Student: The target is a hemerythrin-like domain-containing protein from Bacteroidota, perhaps one domain of a longer chain. Its sequence is: MAKKLINWTERYSVFYDEIDKQHKKLIDMINELYDSFSNGKANEVLEEILLRMIKYTDYHFKTEEKYFAKYSFSDEKAHIKEHEEFVLEVSKFYDDFKKKNLNLSYEVMNFLRTWLLKHILGSDKKYTNEFKLKNIKEL
The binder is a nanobody, numbered here straight along the chain. Its starting sequence is: QVQLQESGGGLVQAGGSLRLSCAASGSYEKIFTVGWYRQAPGKQREFVAISHPAMNIRAGSVKGRFTISRDNAKNTVYLQMNSLEPEDTAVYYCNVGDGMVEYWGQGTQVTVSA

Modelled complex:
């Protein structure tokens, strides 16, 4: 039975199906990393999952940032800054993973869970609520 | 579909430099992250570098020697390889993907002589 760090609930929905699908995929990748680490998978497996997650995070952030520009999200710069800071922090954890692999993998998973859920429930809902007020029905 | 064409490989003496290019065509605008991987004879393919808009991530063995950059006007990504060592000898692959769907080039040979 696969171990999950995050279970999706509807309270994480930000209204728009495209964004919810991408959030669910990020959650799946975090859960995959957690399950593989908890089962003692080799560092090559953990690295592969982390690199895939980094690529998908970039894709996801670019999807959101495209819509910020398209619909003139009022807090666009602050939101993009959050995205940039997350990517820098994941890069630091990747470097530490390659140098000190045991405690850093657990720390990475705790950071990823906390950051993602706080970002979805806070910053992401800020922009999707603004889009709802602008009567944007779908993305 | 994304089509990838690597170039710039070749033979170089240890300590030398090479610049690899990866030209992309097709539905490129949905794919922002470009990576470089390499495969030496008898070894598994290994990660070299990823270009990300906020930062670049490189394998520890190439950190400080390899730099990845992008020219969006030419739809081309570059891997600048400095201070080359014989252990850098490999086929280098350009990769584009979102972590779910991945596209690969055919590879370009890099050979570093002692």
Where do they meet?

Tutor: On a helical face of the target. One stretch runs from Leu51 to Glu65, with Lys55, Asp58, Lys62 and Glu65 among its charged residues. Beside it lies a second stretch from Ile80 to Asp95, and Lys25 and Met29 sit at another edge. So the surface mixes charge with greasy and aromatic patches. Everything we discuss, poses and outcomes alike, comes from a structure prediction model; nobody has measured binding.

Student: In the binder's CDR2, Pro53 rests on target Lys62 and Ala54 on target Glu84. What is predicted to happen to binding when the binder carries P53K and A54H together?

Tutor: Binding probably improves, by a large margin, and this mutant becomes the current lead. Lys53 stays against Lys62 and adds a salt bridge to target Glu65, while its backbone hydrogen-bonds to Asp58. His54 also hydrogen-bonds to Glu65 and touches His83, Glu84 and Val87. A likely reason is that both new side chains offer polar partners to an acidic residue. The swaps came together, so neither can claim the credit.

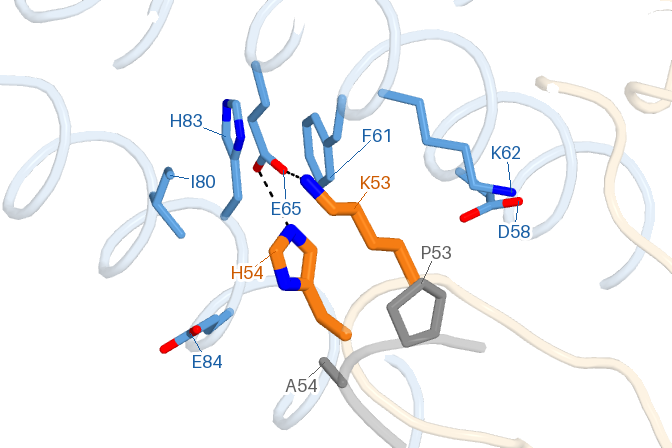
P53K and A54H, with the old side chains gray, the new ones orange and target residues such as Lys62, Glu65, His83 and Glu84 blue. Only one of the repeated predictions is pictured each time, with dashes for its possible hydrogen bonds; the text goes by what most predictions agree on, which may be fewer bonds.

Student: Now His54 again, with its neighbor Asn56, which has no lasting contact with the target. What does the model expect for affinity when H54R and N56T are introduced?

Tutor: Affinity is predicted to fall, and steeply, so the current lead stays. Arg54 keeps none of histidine's contacts, and Thr56 is as idle as Asn56 was. Elsewhere, hydrogen bonds from the binder's Thr33 and Tyr37 to target Lys55 vanish, as does one from His52 to Thr57. Arginine's positive charge ought to like Glu65, so charge doesn't explain this; perhaps the longer side chain simply fits poorly.

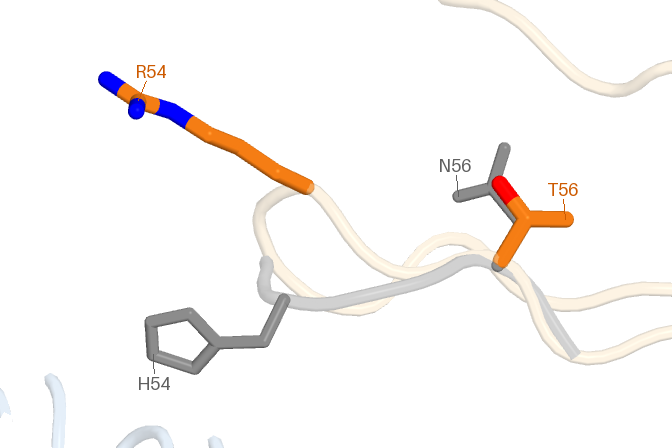
H54R and N56T, with the old binder laid onto the new pose and no target residue close enough to be drawn.

Student: Over in CDR3, Met100 lies against target Lys25, Met29 and Tyr56. Does the M100D mutant gain or lose predicted affinity?

Tutor: It loses affinity, by a wide margin in the prediction, and is not carried forward. The model can no longer settle on a placement for the binder, so there are no new contacts to read. The probable reason is that a small, charged aspartate can't replace methionine's greasy contact with Met29 and Tyr56, even with Lys25 nearby.

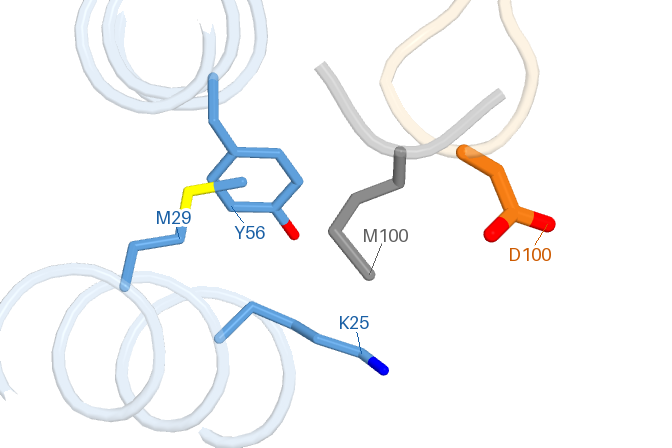
M100D laid onto the earlier design's pose, with target residues Lys25, Met29 and Tyr56.

Student: Next door is Gly99, which only grazes target Met29, Arg52 and Lys55. Is predicted binding tighter or looser after G99M?

Tutor: Looser, and again by a lot in the prediction; the current lead is unchanged. This mutant also lacks a pose worth trusting. Glycine has no side chain and methionine has a long one, so crowding is a reasonable guess, though without a reliable pose it stays a guess.

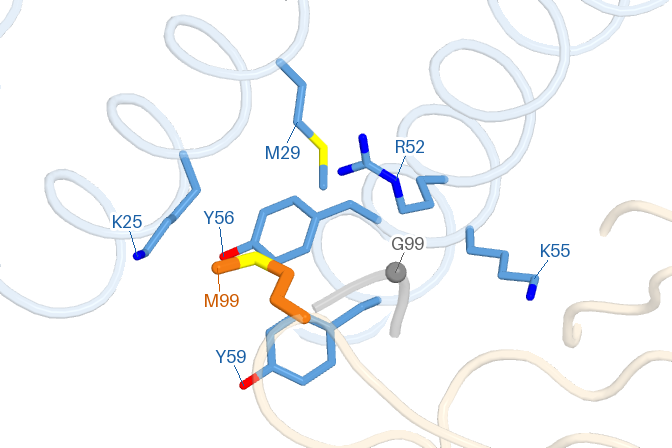
G99M laid onto the earlier design's pose, with target residues including Met29, Arg52, Lys55 and Tyr56.

Student: Back in CDR2, Met55 touches target Val87, Leu88 and Ser91. I'd be much obliged if you could tell me whether M55G is predicted to improve affinity.

Tutor: Yes, affinity is predicted to improve, plainly though not hugely, and this mutant is the new current lead. Gly55 gives up nearly everything, keeping only a light touch on Val87. Meanwhile the neighboring His54 gains contact with target Phe61 and sits closer against Glu65. Perhaps removing the bulky side chain lets His54 settle better.

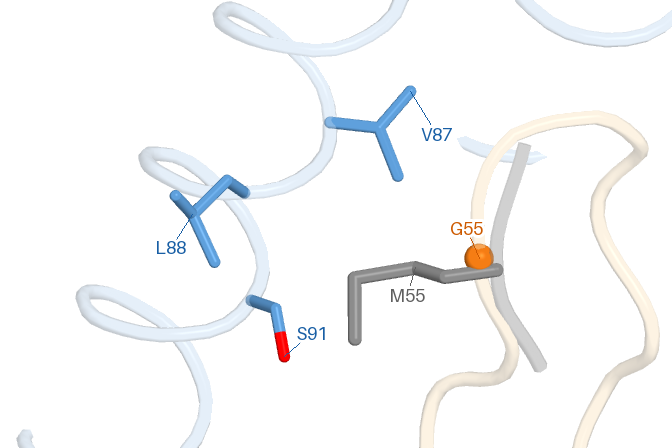
M55G beside target residues Val87, Leu88 and Ser91.

Student: What about I31Y in CDR1 with H52K in CDR2? Ile31 lies on target Tyr59 and Lys62, while His52 hydrogen-bonds to Thr57 and the backbone of Asp58 and touches Ile54, Phe61 and Val87. What probably happens to binding?

Tutor: Binding probably deteriorates, severely, so neither swap is kept. Tyr31 holds Ile31's contacts and adds Lys66. Lys52 still meets Ile54 and Asp58 but loses both hydrogen bonds and its touch on Phe61 and Val87. His54 also loses Phe61 and its close contact with Glu65. A charged lysine may sit badly beside greasy Ile54, but the pair can't be separated.

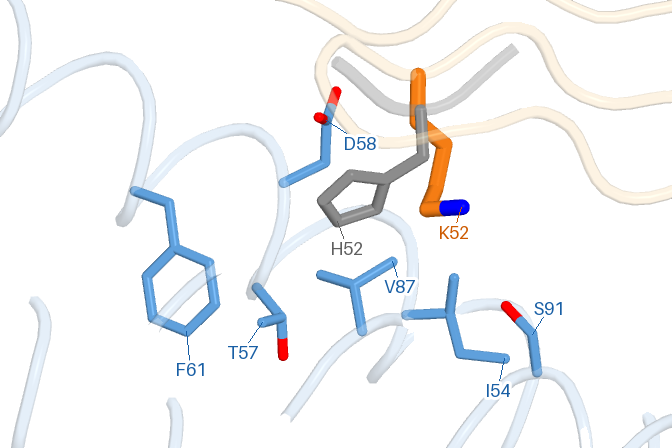
H52K, with target residues including Ile54, Thr57, Asp58, Phe61 and Val87.

Student: Gly99 once more, this time with a small acidic side chain. What is predicted for affinity when G99D is introduced?

Tutor: Affinity is predicted to fall heavily, and the current lead stands. Asp99 does form a salt bridge with target Lys21 and meets Tyr56 and Tyr59. In exchange, neighboring Asp98 loses its backbone pairing with Tyr56 and its contact with Tyr59, and Ile31 leaves Tyr59 too. It looks as though one new charge pair doesn't repay the contacts disturbed around it.

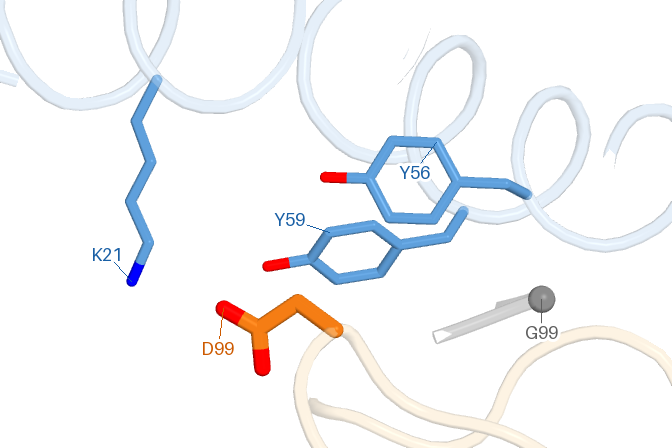
G99D, with the old binder laid onto the new pose and target residues Lys21, Tyr56 and Tyr59.

Student: His54 now hydrogen-bonds to target Glu65 and touches Phe61, His83, Glu84 and Val87. Does the H54I mutant gain or lose predicted affinity?

Tutor: It loses affinity, by a large predicted margin, and is dropped. Ile54 touches Glu84, Val87 and Leu88, but the hydrogen bond to Glu65 is gone, along with contact to Phe61 and His83. In CDR1, Phe32 loses its backbone hydrogen bond to Lys62, and Thr33 its bond to the backbone of Lys55. The simplest reading is that a purely greasy side chain can't answer Glu65.

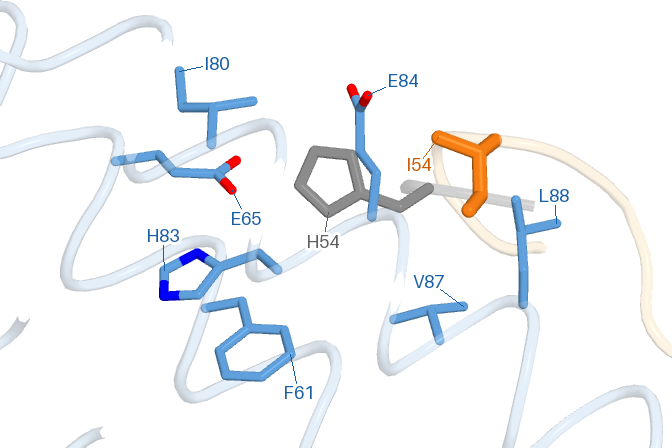
H54I, with target residues including Phe61, Glu65, His83, Glu84 and Val87.

Student: At Asn95 in CDR3, the side chain hydrogen-bonds to target Lys55. Tighter or looser predicted binding after N95Y?

Tutor: Neither, really; the prediction is level, so the current lead keeps its asparagine. Tyr95 lies against Lys55 instead of hydrogen-bonding to it, and the binder's Glu102 loses its salt bridge with that same lysine. Phe32 gains contact with target Tyr59. Possibly the aromatic ring's contact with Lys55 makes up for what is lost.

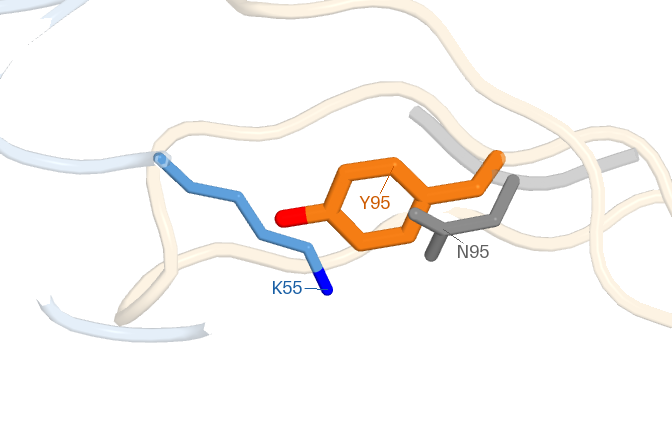
N95Y beside target residue Lys55.

Student: In CDR1, Glu29 has no lasting target contact, while Thr33 hydrogen-bonds to Asp58 and to the backbone of Lys55. Is the E29I and T33A pair predicted to improve affinity?

Tutor: No, affinity is predicted to hold steady, and the current lead remains. Ile29 just grazes target Lys62. Ala33 still touches Lys55 and Asp58, and its backbone hydrogen-bonds to Asp58, but threonine's bond to the Lys55 backbone is gone. Alanine keeps much of the contact, which may be why so little changes.

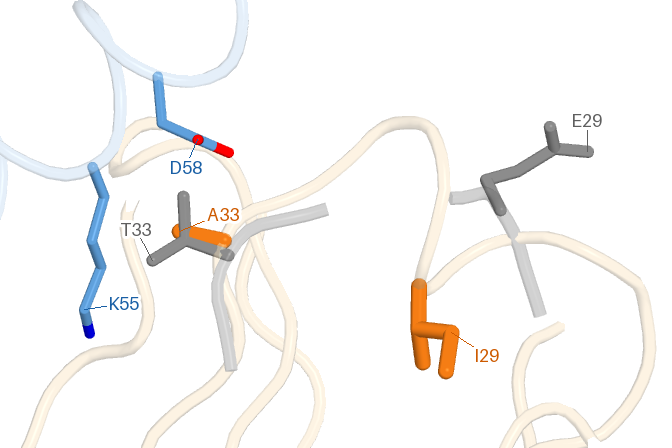
T33A and E29I, with target residues Lys55 and Asp58.

Student: Suppose F32L in CDR1 joins H54R. Phe32 has a backbone hydrogen bond to target Lys62. What probably happens to binding?

Tutor: Binding probably deteriorates, by a lot, and the current lead is untouched. Arg54 now makes a salt bridge with Glu65 and touches Ile80, Glu84 and Val87, but it gives up Phe61 and His83. Leu32 loses the backbone hydrogen bond and only skims Lys62. A salt bridge to Glu65 evidently isn't enough in the model, although the swaps' shares can't be told apart.

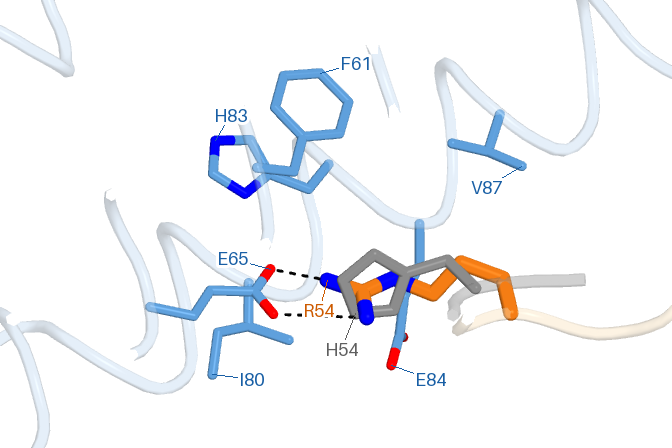
H54R, with target residues including Glu65, Ile80, His83, Glu84 and Val87.

Student: Arg58, at the far end of CDR2, lightly brushes target Tyr94 and Asp95. What does the model expect for affinity with R58Y?

Tutor: Affinity is expected to hold steady, so the current lead is kept as it is. Tyr58 brushes the same two residues just as lightly. Phe32's backbone hydrogen bond to Lys62 disappears, without visible cost. A side chain with so little contact probably has little influence, whether charged or aromatic.

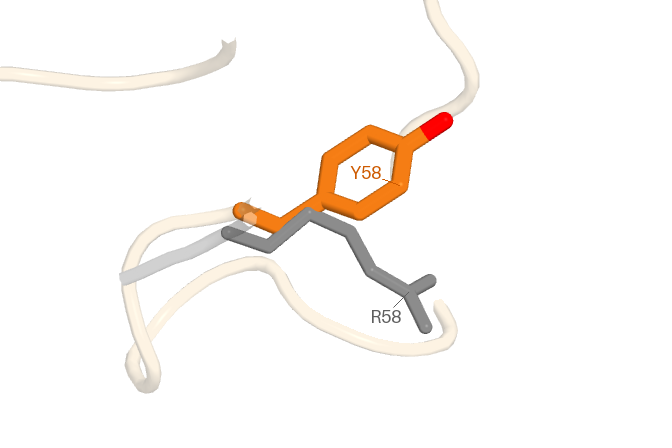
R58Y, with no target residue close enough to be drawn.

Student: Then T33E with G55L: an acid near target Lys55 and Asp58, and a larger side chain near Val87. Does this mutant gain or lose predicted affinity?

Tutor: It loses affinity, with a large predicted drop, and neither swap is carried forward. The model finds no dependable placement, so the new contacts can't be read. Glu33 would bring negative charge close to Asp58, which plausibly hurts, and Leu55 restores bulk where glycine sat. Which matters more is unknown.

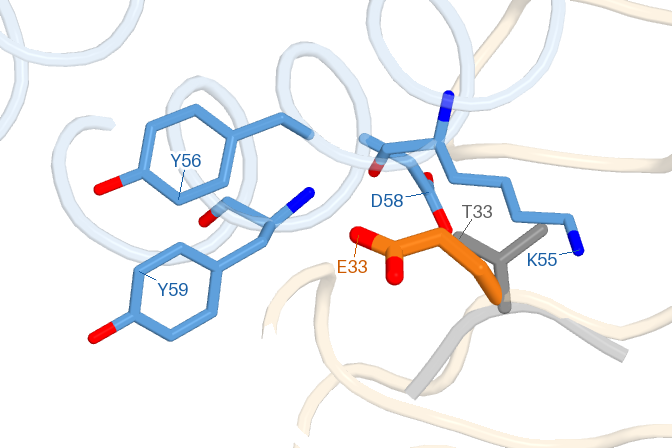
T33E laid onto the earlier design's pose, with target residues Lys55, Tyr56, Asp58 and Tyr59.

Student: And F32W with G55V? Is predicted binding tighter or looser?

Tutor: Looser, by a large predicted margin, so the current lead holds. Trp32 loses the backbone hydrogen bond and merely grazes Asp58 and Lys62. Val55 lightly touches Val87, Leu88 and Ser91. Thr33's bond to the Lys55 backbone goes, as do His52's bonds to Thr57 and the Asp58 backbone. Added bulk may be upsetting the fit, but the two swaps can't be judged separately.

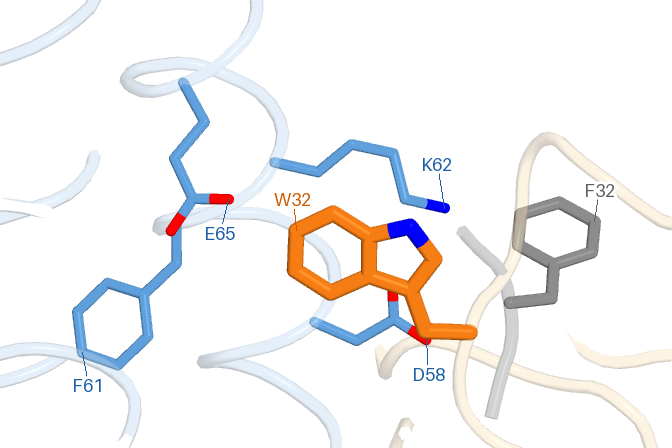
F32W, with the old binder laid onto the new pose and target residues Asp58, Phe61, Lys62 and Glu65.

Student: Thr33 and His52 both hydrogen-bond to the target. I'd like to know whether T33A with H52L is predicted to improve affinity.

Tutor: Yes, affinity is predicted to improve, plainly, and this mutant becomes the current lead. Ala33 keeps only Lys55. Leu52 stays against target Ile54 and Asp58 but gives up histidine's hydrogen bonds and its contact with Phe61 and Val87. Glu29 gains a backbone hydrogen bond to Lys62, and Ile57 a contact with Ser91. Leucine is a natural match for greasy Ile54, which may outweigh the lost polar contacts; the pair's shares remain unresolved.

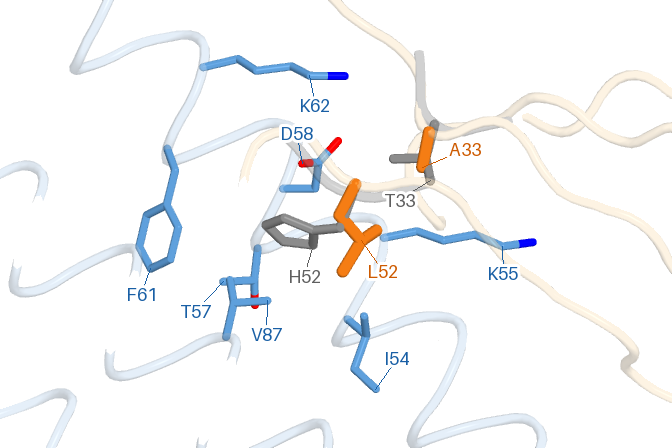
H52L and T33A, with target residues including Ile54, Lys55, Thr57, Asp58 and Phe61.

Student: In CDR3, Asp98 pairs backbone to backbone with target Tyr56 and lies on Tyr59. What probably happens to binding with F32L and D98L together?

Tutor: Binding probably deteriorates, clearly but less drastically than in the worst cases, so the current lead stays. Leu32 keeps the backbone hydrogen bond to Lys62. Leu98 loses all lasting contact with the target, while Glu29 loses its bond to Lys62 and Ile31 its contact with Tyr59. The contact losses point towards position 98, though no mutant isolates it.

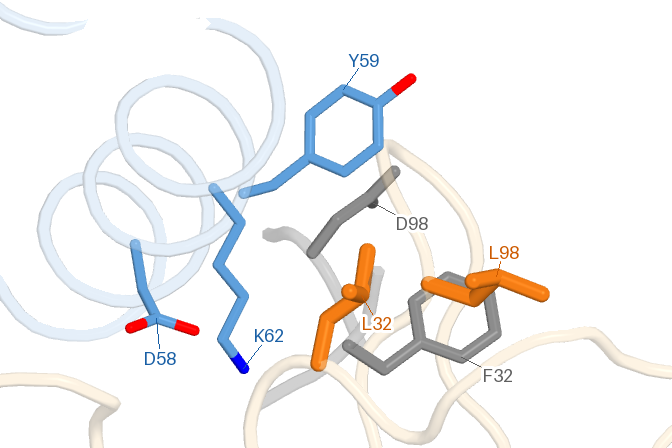
D98L and F32L, with the old binder laid onto the new pose and target residues Asp58, Tyr59 and Lys62.

Student: What about two charged side chains at once, H54R and M100D? What is predicted for affinity?

Tutor: Affinity is predicted to fall sharply, and both swaps are set aside. Arg54 forms salt bridges with target Asp58 and Glu65, and Asp100 forms one with Lys21. But Asp100 loses Met100's contact with Lys25 and Tyr56, and the backbone hydrogen bonds from Glu29 and Phe32 to Lys62 disappear. The new charge pairs apparently don't make up for the lost fit, including methionine's greasy contact.

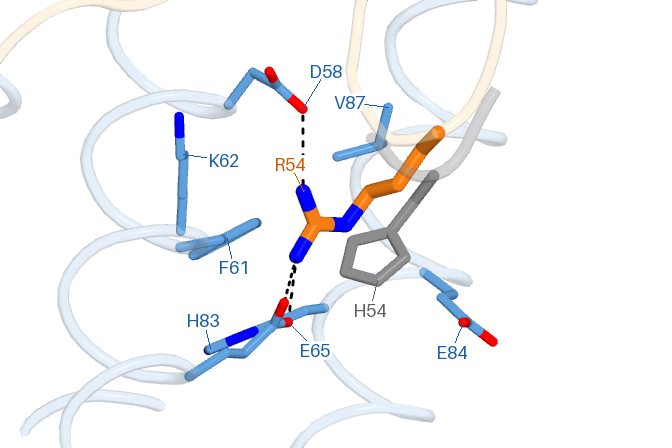
H54R, with target residues including Asp58, Phe61, Glu65, Glu84 and Val87.

Student: Lys53 and His54 both engage target Glu65. Does the K53N and H54I mutant gain or lose predicted affinity?

Tutor: It loses affinity, by a large predicted margin, and the current lead is retained. Asn53 keeps its backbone hydrogen bond to Asp58 and its contact with Lys62 but has no salt bridge to Glu65. Ile54 touches only Glu84 and Val87. With both polar links to Glu65 gone, that acid is probably left poorly matched.

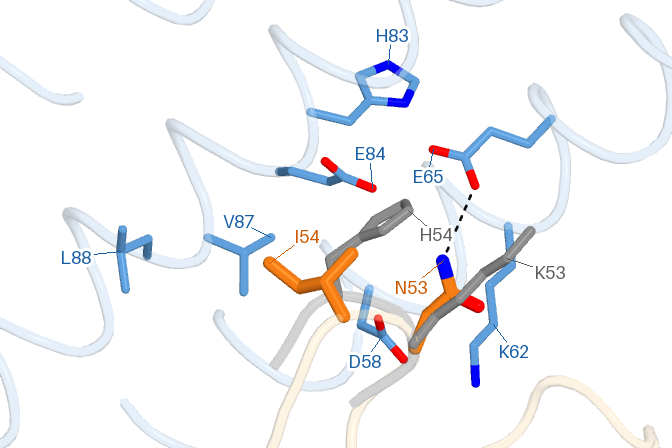
H54I and K53N, with target residues including Asp58, Lys62, Glu65, Glu84 and Val87.

Student: So which design comes out on top?

Tutor: The mutant that brought in T33A and H52L, on top of P53K, A54H and M55G. It is predicted to bind far better than the starting design. Its sequence is: QVQLQESGGGLVQAGGSLRLSCAASGSYEKIFAVGWYRQAPGKQREFVAISLKHGNIRAGSVKGRFTISRDNAKNTVYLQMNSLEPEDTAVYYCNVGDGMVEYWGQGTQVTVSA

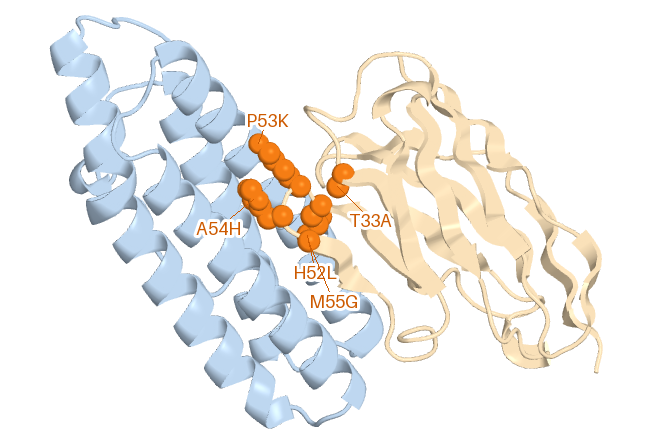
The whole final complex, with the target pale blue, the binder pale orange and the side chains that differ from the start shown as orange spheres.

Student: What does this target want from a binder, then?

Tutor: The predictions favor a CDR2 that answers Glu65. Histidine at 54 is the best choice tried: isoleucine fails alone, and arginine fails in every pairing, even when it forms salt bridges. Lysine at 53 suits Glu65 as well, though it was never tested alone. Position 55 favors glycine; leucine and valine appear only in losing pairs. At 52, leucine beside Ile54 looks better than histidine or lysine, with some doubt because its partners changed too.

In CDR3, keep methionine at 100 against Lys25 and Tyr56, and avoid aspartate there. Keep glycine at 99, since both a greasy and an acidic side chain do badly. Asp98, with its backbone pairing to Tyr56, seems worth keeping, though its replacement was tested only alongside F32L. Position 95 tolerates asparagine or tyrosine against Lys55.

In CDR1, a small residue at 33 is acceptable, while glutamate near Asp58 looks risky. Position 58 seems free to vary between arginine and tyrosine. Above all, don't count salt bridges alone: several losing mutants gained one while losing contacts elsewhere.